# Side-chain edits in a nanobody designed against a bacterial immunity protein

## The starting design

The target was a bacterial protein of the colicin/pyocin immunity family, and the binder was a 123-residue nanobody (VHH). All structures and effects on binding described here were predicted by computation, and none was measured.

Target sequence: MPMTYEEYLDEVTTLITEKYDLEDEAAIALVMAAQDKEYFCPHDDDPALRNLEQAHADARKLFKERQNFLA

Starting design: QVQLVESGGGLVQAGGSLRLSCAASGATSGIRSMTWFRQAPGKEREFVAAVVRSGSITTYLPSVKGRFTISRDNAKNTVYLQMSSLKPEDTAVYYCGGSRLWFVSTASGVDYWGQGTQVTVSS

A model of the two together, with the target as the first chain:
Amino acid sequence: MPMTYEEYLDEVTTLITEKYDLEDEAAIALVMAAQDKEYFCPHDDDPALRNLEQAHADARKLFKERQNFLA
Amino acid sequence: QVQLVESGGGLVQAGGSLRLSCAASGATSGIRSMTWFRQAPGKEREFVAAVVRSGSITTYLPSVKGRFTISRDNAKNTVYLQMSSLKPEDTAVYYCGGSRLWFVSTASGVDYWGQGTQVTVSS
């Protein structure tokens, strides 16, 4: 079963905290900032994009580019 | 085994204020966010506000933003909804929800529900 959109955002947030040692609040803020910039619109539209492989990729991208999302 | 108990509802004139409380008890360590929903007669439950466990990140239904404030007292394991500038269309049963997810905006994301408290706003 594909993740719901809310479950997907939770998974990406959890991966950021676990893999890149951000605190919960910082990871949540980063994911919200990305959402506000419409980063997750394709994921909302297409359940096939809401999977663990993609979540790892998104977590990596958000962390690496966090100053762009948070600016 | 989580129990959520709402209180603070009542009758208030338009323009007035109320503060709702939601006391959480039981095995609450897995709850990442707390929410308020409301349900007017004949309508579906509508998201009102959410707050993450720490209390620092909140979200709101656009029509209540600026009028309602959700907050959390972790020492009391209690979530509040301060409602001001109340309008007749705010009349509903207000439900507290708890979720294992950080981001909740629909009822399907809620894992635990309270029994609700009635808010009636008269014109």

Residues are numbered sequentially along each chain, without an antibody numbering scheme.

The nanobody sat on a helical surface with both acidic and hydrophobic side chains. In CDR1, R32 formed a salt bridge with target D10 and a hydrogen bond with T14. In CDR2, V52 lay against target I28, I57 covered E25, I28 and M32, and S54 and S56 hydrogen-bonded to E25.

CDR3 supplied the rest. Binder R100 paired with target E7, and L101 rested on E6, E7 and D10. W102 and F103 lay across the patch around target I28, while S105 and T106 hydrogen-bonded to target E6.

## The CDR3 and CDR2 contact surfaces

Under G to P at position 109, predicted affinity for the target went down. This CDR3 glycine had only grazed target E6, and the proline variant could not be placed reliably. Proline restricts the backbone and lacks an amide hydrogen, either of which may have disturbed the loop.

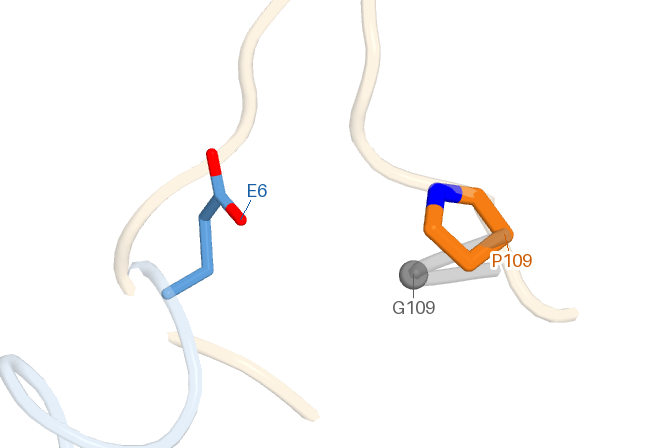
G to P at position 109 is shown near target E6, with the old residue in gray, the new one in orange and target residues in blue. Each close-up shows one of several predicted models, with close polar atoms joined by dashes; the text follows the consensus of the predictions, so the two can differ.

The next variant carried I to L at position 57, in CDR2. Its predicted affinity was lower than that of the best design so far, still the starting design. I57 had packed against target E25, I28 and M32, whereas leucine gave no dependable model of the complex. The two are isomers, so the position of the branch may have mattered.

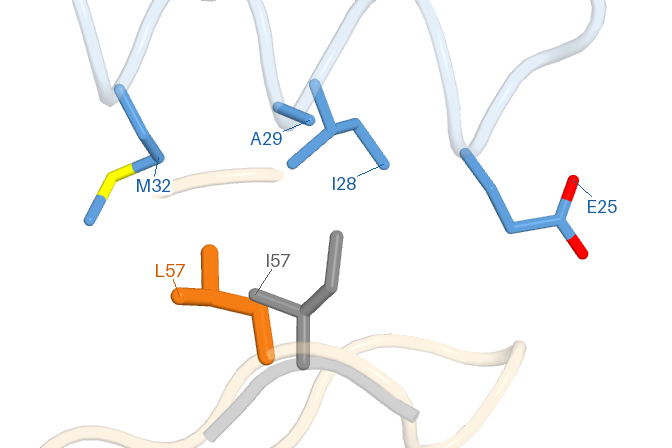
I to L at position 57 is shown with target E25, I28, A29 and M32.

Changing L to M at position 101 made the nanobody a poorer predicted binder. The leucine had lain along target E6, E7 and D10, whose side chains offer nonpolar carbon beneath their charged tips. With methionine the binding mode was uncertain, and a flexible, unbranched chain may have suited that surface less well.

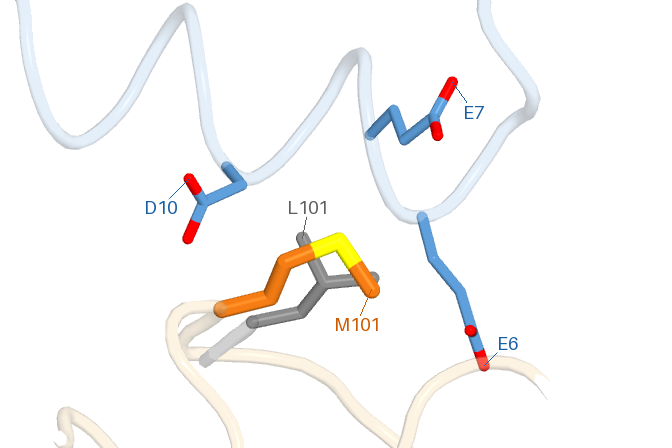
L to M at position 101 is shown with target E6, E7 and D10.

Relative to the starting design, L to A at position 101 weakened the predicted association. No convincing complex emerged. A lone methyl group was probably too short to cover target E6, E7 and D10 as leucine had.

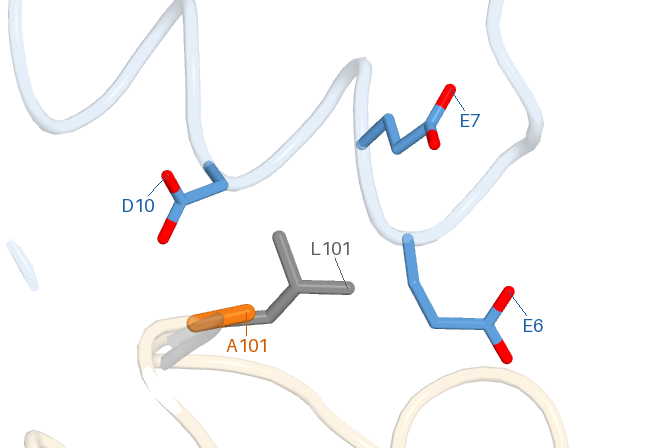
L to A at position 101 is shown with target E6, E7 and D10.

With V to I at position 52, computed affinity went up, and this variant became the best design so far. Both side chains packed against target I28, and nearby binder S54 stopped packing against E25. The contacts did not explain the gain, although the extra carbon may have filled the space beside I28 more snugly.

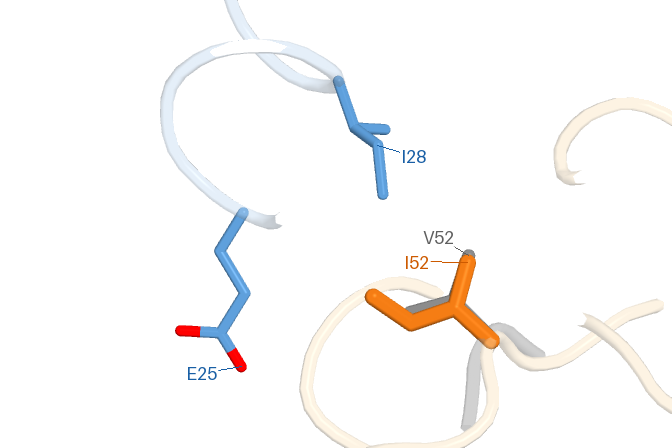
V to I at position 52 is shown with target E25 and I28.

The edit I to W at position 57 was then made on the I52 design, and it lowered predicted affinity sharply. The nanobody no longer had a well-defined position on the target. A rigid indole was probably too large for the space isoleucine had occupied over target E25, I28 and M32.

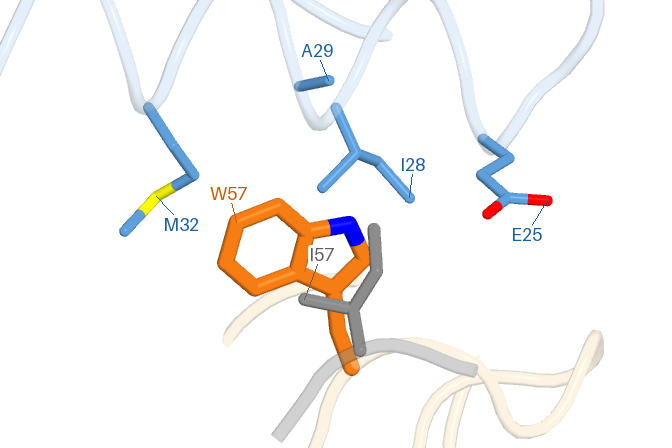
I to W at position 57 is shown with target E25, I28, A29 and M32.

## Charged, polar and hydrophobic positions across the loops

The edit R to H at position 32 was predicted to make the nanobody bind far worse. Arginine had reached from CDR1 to target D10 and T14, and the histidine variant yielded no trustworthy complex. Histidine is shorter and mostly uncharged at neutral pH, so it was unlikely to reproduce the salt bridge.

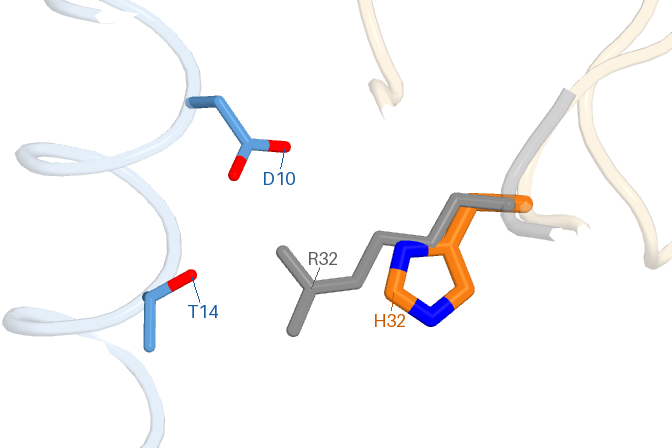
R to H at position 32 is shown with target D10 and T14.

Relative to the best design so far, I to N at position 52 greatly weakened the modelled association. Isoleucine had made a hydrophobic contact with target I28, while asparagine left the placement unresolved. An amide would shed water there without finding a polar partner in I28, a plausible source of the penalty.

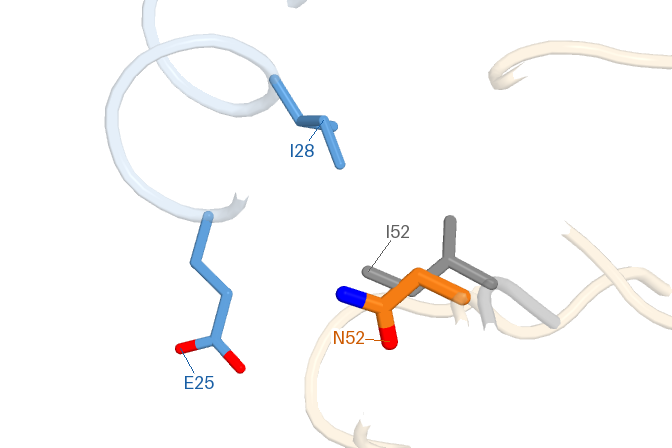
I to N at position 52 is shown with target E25 and I28.

Under W to L at position 102, predicted affinity fell steeply. The tryptophan had spanned target T13, D24 and I28, and its backbone had hydrogen-bonded to D10. Leucine produced no reliable arrangement, which suggested that the site needed the broad ring as well as hydrophobicity.

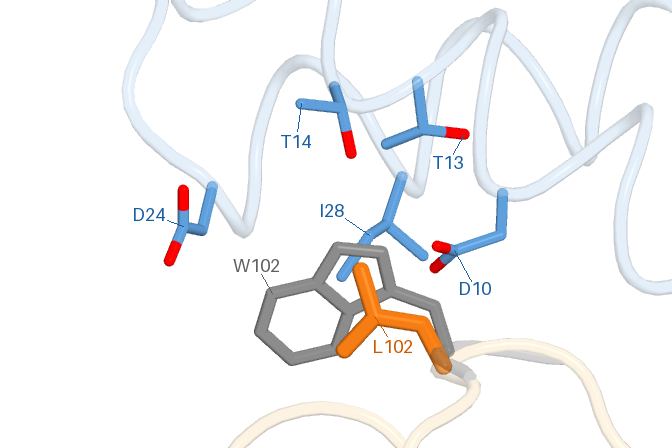
W to L at position 102 is shown with target D10, T13, T14, D24 and I28.

Another variant carried V to K at position 104, and its computed affinity was much lower. The valine had merely brushed target E6, and the lysine variant could not be positioned with confidence. So slight a contact did not account for the loss, though valine may have helped shape CDR3.

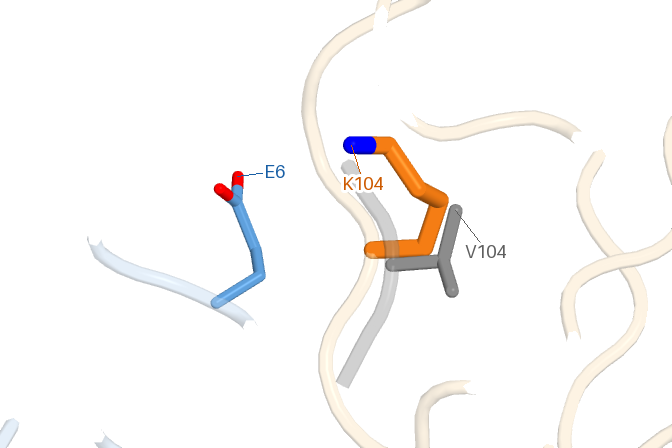
V to K at position 104 is shown with target E6.

Replacing S with V at position 54 made the design a weaker predicted binder. The serine had hydrogen-bonded to target E25, and with valine the complex was poorly defined. Valine has no hydroxyl to offer the carboxylate, which probably contributed.

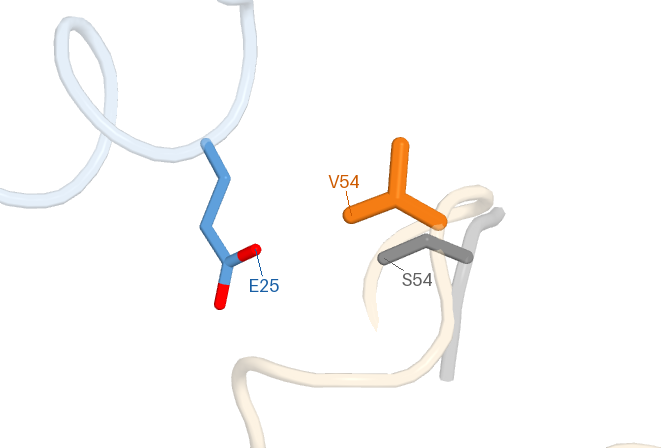
S to V at position 54 is shown with target E25.

Together, R to A at position 32 and S to R at position 108 weakened the predicted association. A32 lost the links to target D10 and T14, and R108 found no lasting partner where serine had been at the edge of E6. The backbone hydrogen bonds from binder S105 and T106 to E6 also disappeared. The edits' effects could not be separated, but the added arginine did not replace the lost salt bridge.

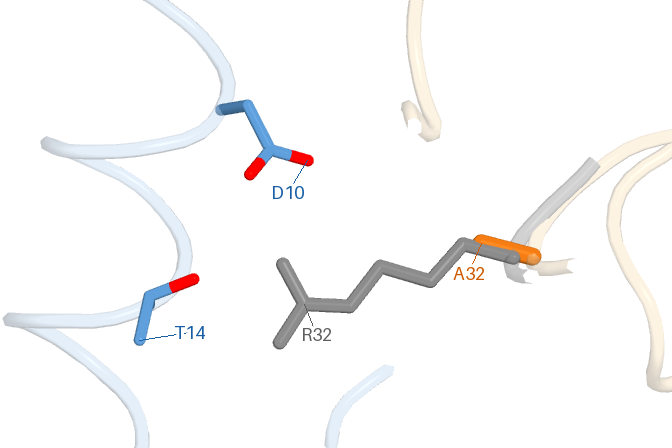
R to A at position 32 is shown with target D10 and T14.

## CDR3 and its neighbors along the target helices

With F to Y at position 103 and S to Y at position 105, predicted affinity rose greatly, and both edits were carried forward with I52. Y103 kept the phenylalanine's packing on target L9, I28 and V31, gave up M32, and added D10 and T13, including a hydrogen bond to T13. At position 105, serine's hydrogen bonding to E6 gave way to packing on target Y5, E6 and Q35 and a hydrogen bond to Q35. Each tyrosine combined a packing surface with a polar contact, but neither could be credited alone.

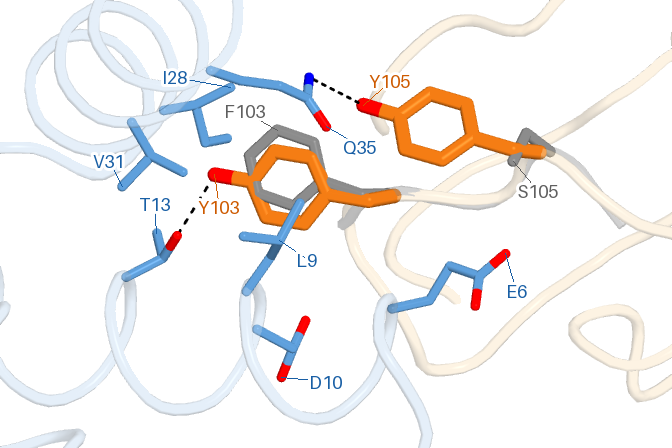
F to Y at position 103 and S to Y at position 105 are shown with target E6, L9, D10, T13, I28, V31 and Q35.

The edit Y to H at position 103 followed, and it lowered predicted affinity relative to this new best design. Histidine retained the hydrogen bond to target T13 and the packing on L9, I28 and V31, but no longer packed on D10 or T13. The hydrogen bond alone was apparently insufficient, and the larger ring seemed to matter.

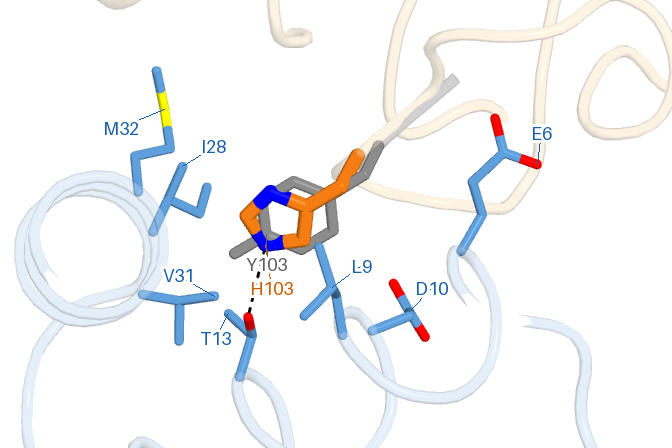
Y to H at position 103 is shown with target E6, L9, D10, T13, I28, V31 and M32.

Changing L to T at position 101 was predicted to make the nanobody bind worse. Threonine still touched target E7 and D10 but lost E6. Binder W102 gained packing on D10 and Y103 on E6, while the R100 salt bridge to E7 and a T106 hydrogen bond to E6 were lost. Along with the methionine and alanine variants, this pointed to a preference for leucine's particular size and shape.

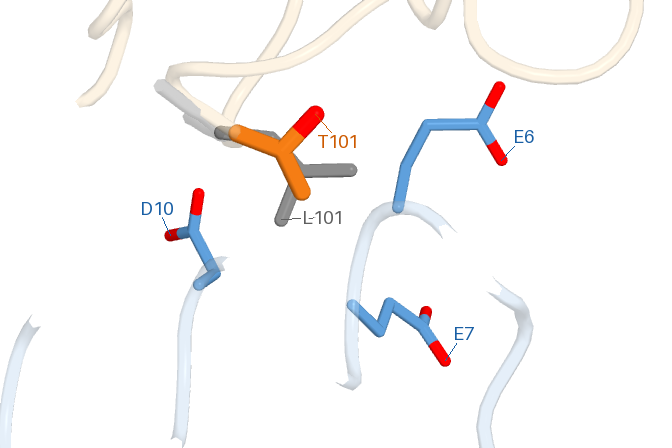
L to T at position 101 is shown with target E6, E7 and D10.

Relative to the best design so far, I to R at position 52 combined with Y to N at position 105 severely weakened the computed association. No credible complex was obtained. Arginine put a charge where isoleucine had met target I28, and asparagine removed the ring that had covered Y5, E6 and Q35. Either or both could have been responsible.

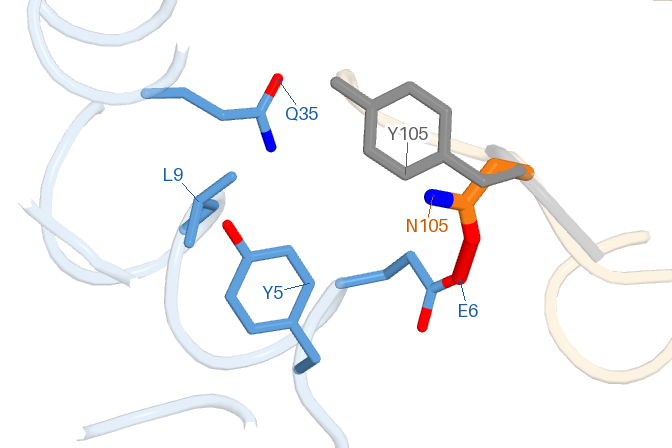
Y to N at position 105 is shown with target Y5, E6, L9 and Q35.

Under Y to V at position 103, predicted affinity dropped a long way, and the binding mode became uncertain. Valine could neither hydrogen-bond to target T13 through its side chain nor be expected to span L9, I28 and V31. The loss was larger than with histidine, consistent with a need for an aromatic ring.

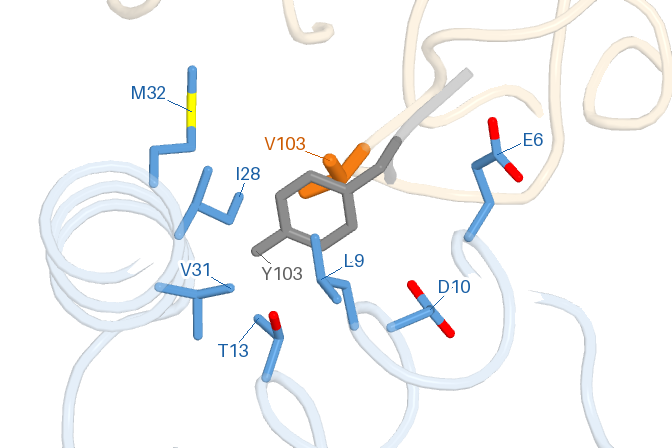
Y to V at position 103 is shown with target E6, L9, D10, T13, I28, V31 and M32.

The next edit was G to A at position 109. It raised predicted affinity and was retained in the best design so far. Glycine had made no persistent target contact in this background, whereas alanine packed against target E6. The methyl group probably filled a small gap without imposing proline's backbone constraints.

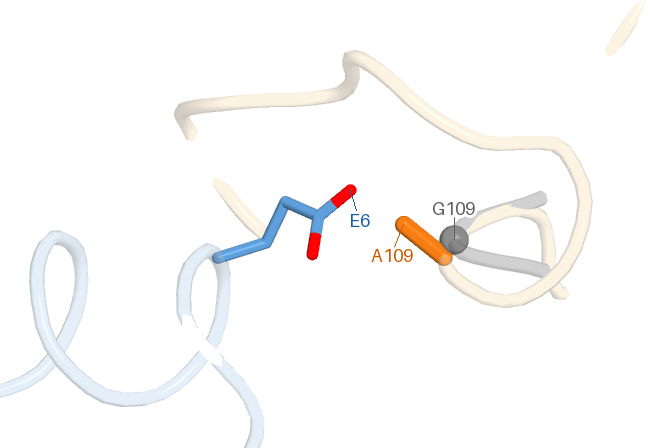
G to A at position 109 is shown with target E6.

Changing A to H at position 109 made the design a poorer predicted binder. Histidine kept the packing on target E6, extended it to T4 and E7, and hydrogen-bonded to T4, but binder R32 lost its hydrogen bond to T14. The bulkier residue may have shifted the nanobody, so that a wider local contact came at a cost elsewhere.

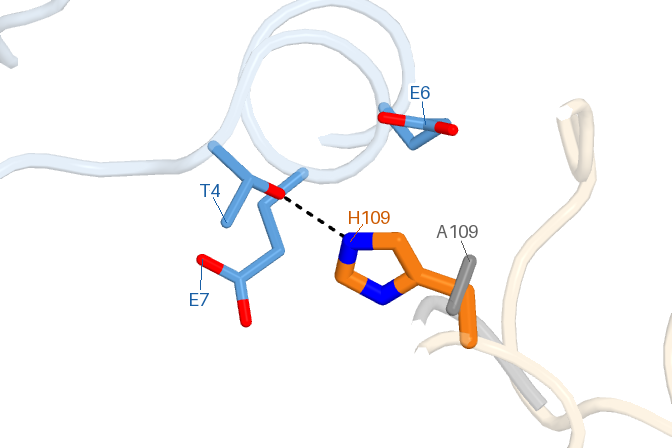
A to H at position 109 is shown with target T4, E6 and E7.

## The resulting design and the target's preferences

The best design overall carried V to I at position 52, F to Y at position 103, S to Y at position 105 and G to A at position 109. It was predicted to bind far better than the starting design, with a confidently modelled interface.

Final design: QVQLVESGGGLVQAGGSLRLSCAASGATSGIRSMTWFRQAPGKEREFVAAVIRSGSITTYLPSVKGRFTISRDNAKNTVYLQMSSLKPEDTAVYYCGGSRLWYVYTASAVDYWGQGTQVTVSS

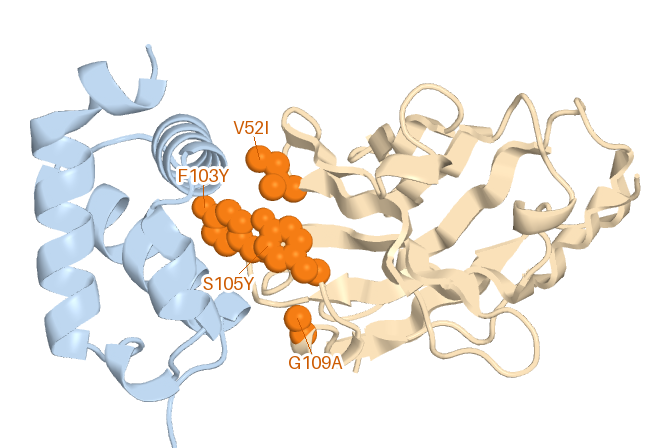
The whole final complex is shown with the target in pale blue, the binder in pale orange and the side chains that differ from the start as orange spheres.

The predictions favored an aromatic core in CDR3: W102 over target T13, D24 and I28, and Y103 over L9, I28 and V31 with a hydrogen bond to T13. Y105, tested only in paired edits, extended this surface to target Y5 and Q35. Around the core they favored closely fitted aliphatic residues: isoleucine at positions 52 and 57 against target I28, leucine at 101 along E6, E7 and D10, and a small alanine at 109 beside E6.

The acidic residues were met by specific partners, with binder R32 at target D10, S54 at E25, and T106 and the Y105 backbone at E6. Despite the target's acidity, no variant that introduced lysine or arginine improved predicted binding. The predictions also argued against smaller side chains at positions 102 and 103, a polar residue at 52, reshaping at 57 or 101, loss of R32 or the S54 hydroxyl, and proline or a bulky ring at 109.